# Nanobody design against an XRE-family transcriptional regulator

The target is a *Mucilaginibacter* transcriptional regulator with an XRE-family HTH domain.

Target sequence: MYSDKITGANIKNARLYRNYSQDYLAGKLNISQNAYSKLELGYIRVKLETLLVIAEVLEVPLSNLIEPPAIHPDVASISKIDIVPKILEIICSSTGMGFAAVARVTEDKWIACSVCDKIGFGLEAGSELNLVTTICNEIRQSSEAVIIDDVSQDKFYAQHPTPALYGFQSYISVPILRQDGSFFGTLCAIDPKPAKVNNPETIELFTSFAELISFHLGGIEKDASKLKIA

Starting nanobody, numbered sequentially along the chain: QVQLVESGGGLVQAGGSLRLSCAASGFTFSTAWMYWYRQAPGKEREWVAAINSGDGATRYADSVKGRFTISRDNAKNTVYLQMNSLKPEDTAVYYCNVLGLDSDRILYDYWGQGTQVTVSA

The two are predicted to dock like this:
Amino acid sequence: MYSDKITGANIKNARLYRNYSQDYLAGKLNISQNAYSKLELGYIRVKLETLLVIAEVLEVPLSNLIEPPAIHPDVASISKIDIVPKILEIICSSTGMGFAAVARVTEDKWIACSVCDKIGFGLEAGSELNLVTTICNEIRQSSEAVIIDDVSQDKFYAQHPTPALYGFQSYISVPILRQDGSFFGTLCAIDPKPAKVNNPETIELFTSFAELISFHLGGIEKDASKLKIA
Amino acid sequence: QVQLVESGGGLVQAGGSLRLSCAASGFTFSTAWMYWYRQAPGKEREWVAAINSGDGATRYADSVKGRFTISRDNAKNTVYLQMNSLKPEDTAVYYCNVLGLDSDRILYDYWGQGTQVTVSA
């Protein structure tokens, strides 16, 4: 079903996936950034000709822009854990960071499962980031948390492309492991300003919440497995 | 034109060692983040190791930590992967990768053609 809101959100998600600014897209369309922003918000009807240009620039089929996205099973599973939104709010308030998320991270995808966004980063549940641009890609393979109080002072990440792509100076991300030890994804937070997160209290908060999410996820996945066996 | 050319793969018995090299050209090597990935037949590509452009700090996948060492030689525009205590599960095509931003802040990533590593039991 076509909808200006659905189409605007799909365009926004595809743009974020490519790491393009609104100004970049506006330039490709020969319109102002303000006009482009209204397009993403669903405030104006997008002509077919314009949709085709957007699809070409974003390198996606037109159907990806106009159809409602399918809900990923892991997004659905995390949505059934009622405490996750509360966990993300607690993370934001306790750290002073303006964005927190639970993400599913596979060998080829990074998918937001739940988001607390107070800084206008723009991700929603179901949104994807390009896996290779994420620090979570490394965490999936290393099984080690990444904790950065201030990117400009960090010996390893100061010149990494990811903080510049996403506009953050503080970052914390811890693995969420299933109860059998397999990797599910990450519990993460970012902010455009430095934050004091590299301390035992904050690290313990994140690891404890990741374990709590893992426990609840295990129950939901076990119930889903019983239904699938039939 | 960016080129990454891997070499040094081959057949080795379990417990053995190999050193892979990746010769780079067509970009400013000294400021680039360099990676090794691998892909076994029928599996998705997986990240193995990274080395930053600054002080040469490194990170590793858990499966290879303590056994593999990534390094770089900026004078030769070359990144290396020293692989020790090899296991049959390390059998894969190994790819060199560069990740960075161009002057317009557009992400680029480039890949080599890969070099085969086969570890026999």

All structures are computed, and each effect on binding is inferred from how a prediction model rates the interface rather than measured.

## Design 1

Mutating arginine 59 to isoleucine in CDR2 and leucine 107 to asparagine in CDR3 gives a design that underperforms in silico. Neither it nor the starting nanobody docks convincingly, so contacts cannot explain the difference. The starting sequence remains the baseline.

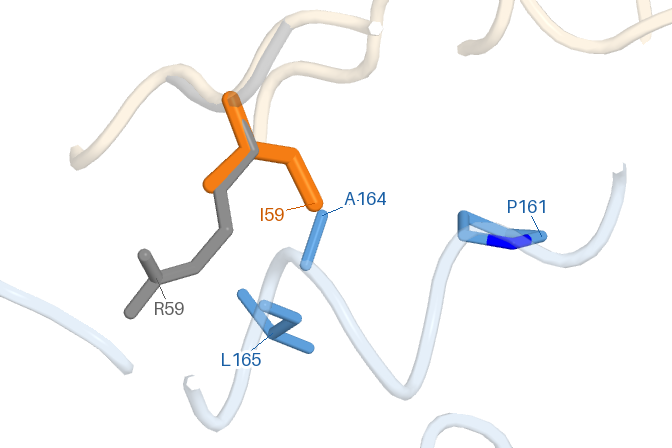
Arginine 59 to isoleucine, with the old binder overlaid on the new pose, showing the old side chain in gray, the new in orange and target Pro161, Ala164 and Leu165 in blue. Only one of the repeated predictions is pictured each time, with dashes for its possible hydrogen bonds; some don't hold up in repeat predictions, and the text doesn't count them.

## Design 2

With glycine 54 to glutamate and arginine 59 to asparagine, both in CDR2, the nanobody is inferior by the score. Its placement is still too uncertain to interpret, and both mutations are dropped.

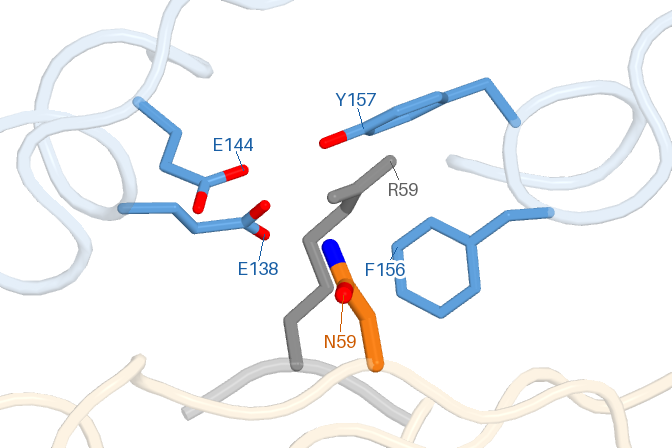
Arginine 59 to asparagine, with target Glu138, Glu144, Phe156 and Tyr157.

## Design 3

Tryptophan 33 to valine, in CDR1, outperforms the baseline by a wide margin in silico. A credible pose emerges, with Val33 resting against His160 and Pro161 in a target loop. The large indole ring may have fitted this loop poorly. This design becomes the baseline.

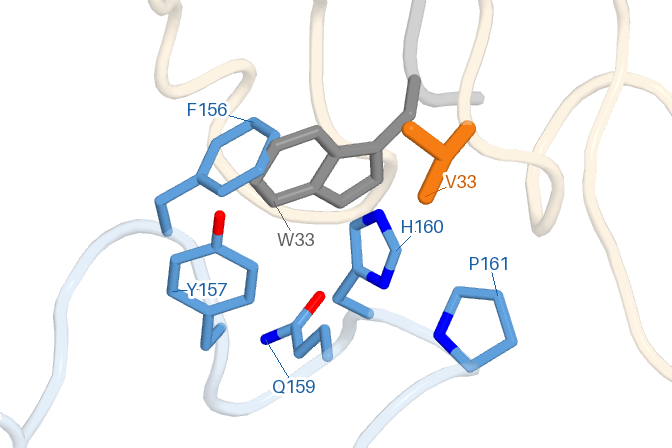
Tryptophan 33 to valine, with target Phe156, Tyr157, Gln159, His160 and Pro161.

## Design 4

Aspartate 55 to glycine in CDR2, together with leucine 99 to tryptophan in CDR3, is superior by the score. Asp55 only grazed target Lys155 and Gln159, and glycine makes no stable contact. Trp99 keeps leucine's packing on target Thr133 and Pro161 and extends it to Thr162 and Leu165.

Elsewhere, binder Glu44 gives up a salt bridge with target Arg140 and lies near the like-charged Asp108, while binder Trp47 loses a backbone hydrogen bond to target Gln141. Broader nonpolar packing plausibly outweighs these costs, although neither mutation is tested alone. Both enter the baseline.

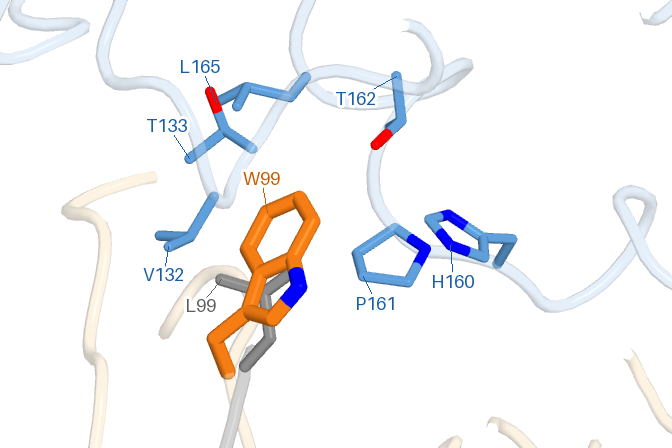
Leucine 99 to tryptophan, with target Thr133, Pro161, Thr162 and Leu165.

## Design 5

Valine 33 to tyrosine, in CDR1, underperforms heavily in silico. Valine packed on target Gln159 and Pro161. Tyrosine adds packing on Phe156 and His160 and hydrogen bonds to the backbone of Phe156, Gln159 and His160. Binder Ser53 loses its backbone hydrogen bond to target Gln159, but other contacts form, and the balance does not explain the result. The baseline keeps valine.

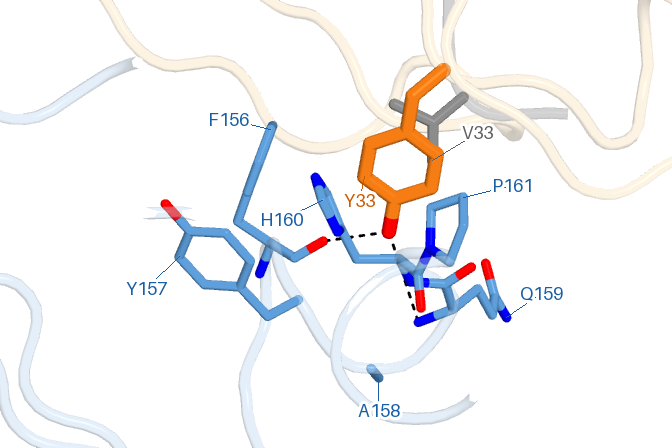
Valine 33 to tyrosine, with target Phe156, Gln159, His160 and Pro161.

## Design 6

Shortening leucine 101 to alanine in CDR3 leaves the design inferior by the score. Leucine packed against Leu165 on a target helix, which alanine scarcely reaches, and binder Ser53 loses its backbone hydrogen bond to target Gln159. The exposed target leucine probably needs a longer nonpolar partner, so Leu101 stays.

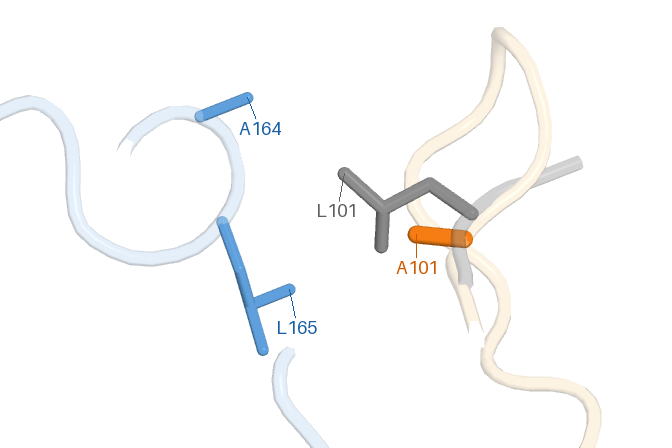
Leucine 101 to alanine, with target Ala164 and Leu165.

## Design 7

Pairing asparagine 52 to arginine in CDR2 with glycine 100 to tyrosine in CDR3 produces a far inferior design by the score. Asn52 packed on target Phe156 and hydrogen bonded to the Lys155 backbone, while Gly100 brushed target Pro161. The mutant has no reliable pose. Either larger side chain could crowd the target loop, and neither is kept.

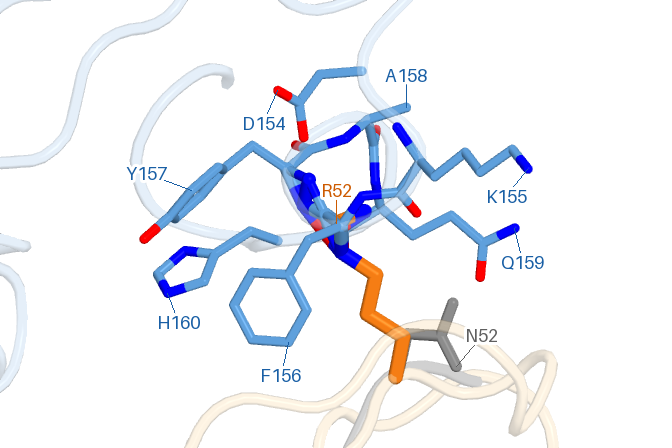
Asparagine 52 to arginine, with target residues Asp154 through His160.

## Design 8

The CDR2 mutation alanine 50 to glutamate greatly underperforms in silico. Glutamate retains alanine's packing on target Phe156 and adds a hydrogen bond to His160, but places a negative charge beside target Glu138. Binder Tyr37 also loses its hydrogen bond to target Asn137. Repulsion between the carboxylates is a likely cause, and the baseline retains Ala50.

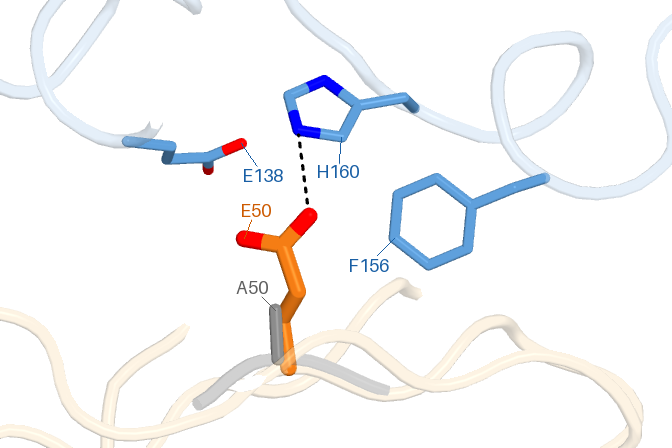
Alanine 50 to glutamate, with target Glu138, Phe156 and His160.

## Design 9

Serine 53 to aspartate, also in CDR2, is about level with the baseline by the score. Serine's hydrogen bonds to target Gln159 give way to simple packing, and binder Leu107 gains contact with target Leu165. Those bonds therefore appear dispensable or easily compensated. The mutation is not carried forward.

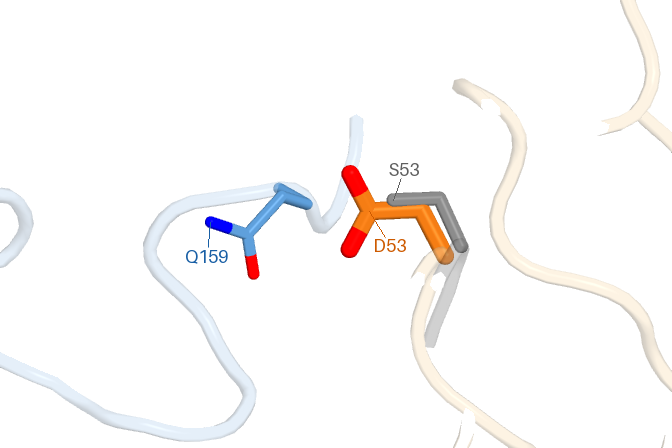
Serine 53 to aspartate, with target Gln159.

## Design 10

When arginine 59 to tryptophan in CDR2 accompanies leucine 101 to methionine in CDR3, the design underperforms sharply in silico. Arg59 formed a salt bridge with target Glu138, packed on Phe156 and Tyr157, and hydrogen bonded to Tyr157. Leu101 packed on target Leu165. The mutant no longer docks reliably, perhaps because tryptophan cannot supply the charge, though methionine may contribute. The baseline stands.

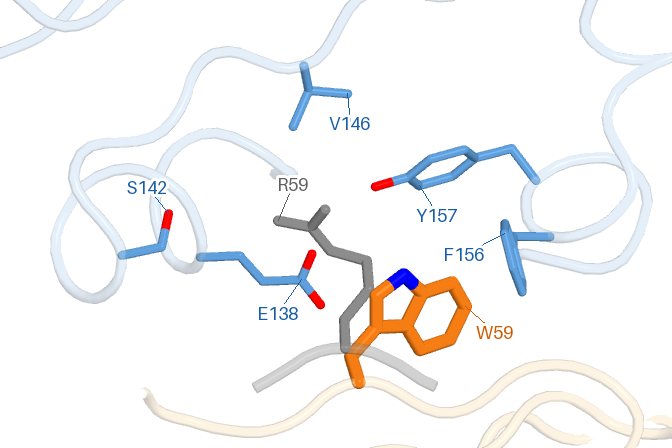
Arginine 59 to tryptophan, with target Glu138, Ser142, Phe156 and Tyr157.

## Design 11

Tyrosine 35 to arginine in CDR1, plus asparagine 52 to serine in CDR2, is much inferior by the score. Tyr35 hydrogen bonded to target His160, and Asn52 engaged target Lys155 and Phe156. No dependable pose remains. Disturbing two contacts with the same loop may be responsible, but their shares cannot be separated. Both mutations are discarded.

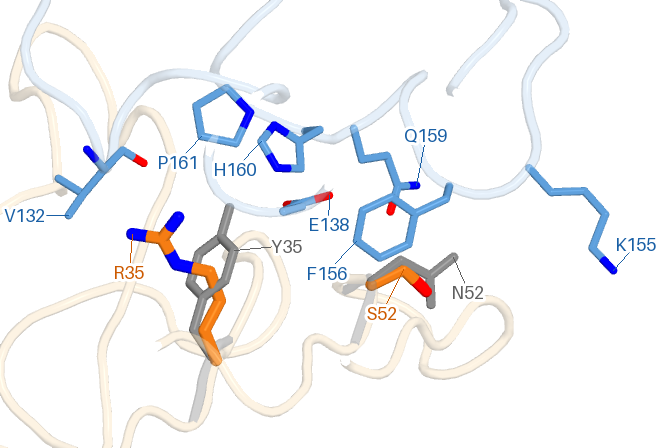
Asparagine 52 to serine and tyrosine 35 to arginine, overlaid on the baseline pose, with target Glu138, Lys155, Phe156 and His160.

## Design 12

Two CDR3 mutations, glycine 100 to asparagine and arginine 105 to alanine, together underperform by a large margin in silico. Asn100, like glycine, only skims target Pro161. Arg105 hydrogen bonded to the backbone of target Ala164, whereas alanine lies loosely near target Arg18, Asn19 and Tyr20. The loop may have shifted through loss of glycine's flexibility or of the long side chain. The baseline is unchanged.

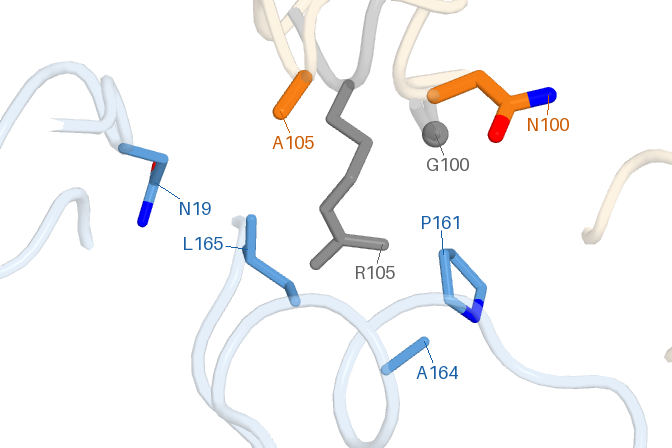
Arginine 105 to alanine and glycine 100 to asparagine, with target Asn19, Pro161, Ala164 and Leu165.

## Design 13

Combining valine 33 to tyrosine in CDR1 with arginine 105 to methionine in CDR3 outperforms the baseline in silico. Tyr33 extends valine's packing and bonds to the target backbone just as in design 5. Met105 forfeits arginine's hydrogen bond and makes only slight contact with target Ala164. Binder Arg59 gains packing on target Glu138, while binder Asn52 and Ser53 lose hydrogen bonds involving the backbone.

Only Met105 separates this sequence from design 5, so it accounts for the reversal when Tyr33 is present. Its sparse contacts do not reveal why, and it is untested alongside Val33. Both mutations join the baseline.

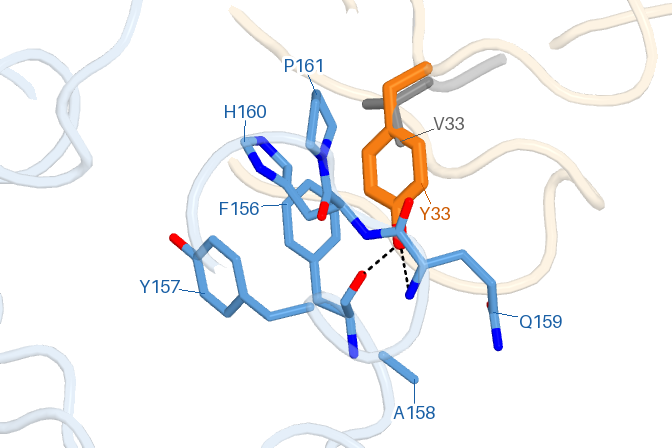
Valine 33 to tyrosine, with target residues Phe156 through Pro161.

## Design 14

By the score, isoleucine 51 to asparagine with arginine 59 to serine, both in CDR2, is greatly inferior. Position 51 hardly meets target Phe156 with either residue. Ser59 keeps packing on Phe156 but loses arginine's salt bridge with target Glu138 and its hydrogen bonds to Ser142 and Tyr157. Binder Ala50 also loses its packing on Phe156. The missing arginine network is the likeliest cause, though Asn51 could unsettle the fold. Neither mutation is adopted.

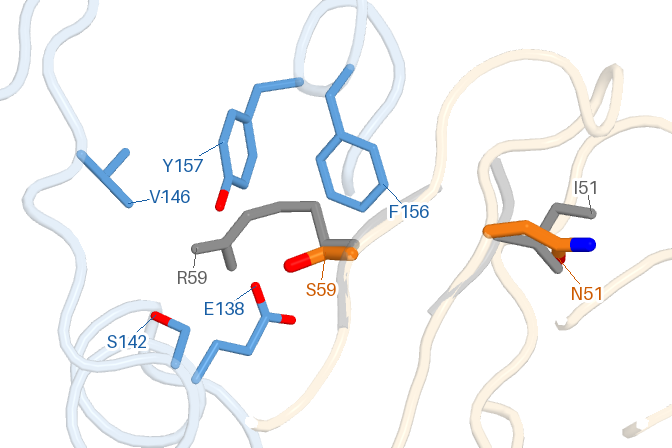
Arginine 59 to serine and isoleucine 51 to asparagine, with target Glu138, Ser142, Phe156 and Tyr157.

## What the predictions favor

Design 13 is the best overall, with a confidently predicted interface, and it far outperforms the starting nanobody in silico. It carries Tyr33, Gly55, Trp99 and Met105.

Final sequence: QVQLVESGGGLVQAGGSLRLSCAASGFTFSTAYMYWYRQAPGKEREWVAAINSGGGATRYADSVKGRFTISRDNAKNTVYLQMNSLKPEDTAVYYCNVWGLDSDMILYDYWGQGTQVTVSA

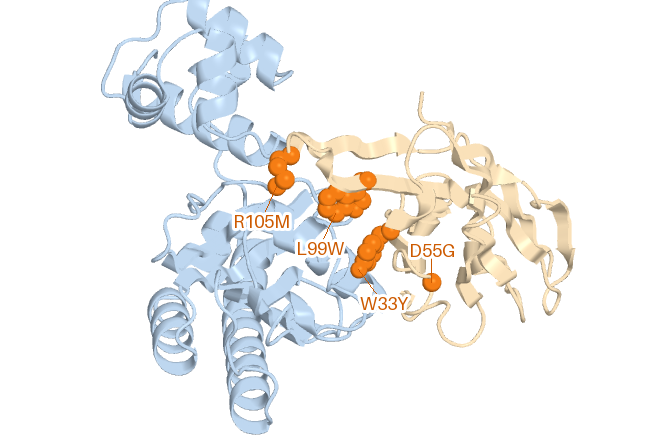
The final complex, with the target in pale blue, the binder in pale orange and side chains that differ from the start as orange spheres.

The predictions favor a binder that covers the target loop from Lys155 to His160 and the helical surfaces beside it. The loop is met by binder Tyr35, the compact Ala50 and Asn52, and position 33, which accepts valine or, in the company of Met105, tyrosine. The target patch of Thr133, Pro161, Thr162 and Leu165 suits large nonpolar side chains, here binder Trp99 and Leu101.

Target Glu138 appears to want a positive partner, supplied by binder Arg59. Every design replacing that arginine underperforms, although each carries a second mutation. The framework completes the modelled interface, with binder Tyr37 hydrogen bonding to target Asn137 and binder Lys65 pairing with target Glu144.

The predictions disfavor an acidic residue at binder position 50, a short side chain at 101, and the starting tryptophan at 33. Replacing Asn52 or Gly100 also looks risky, on the weaker evidence of paired mutations.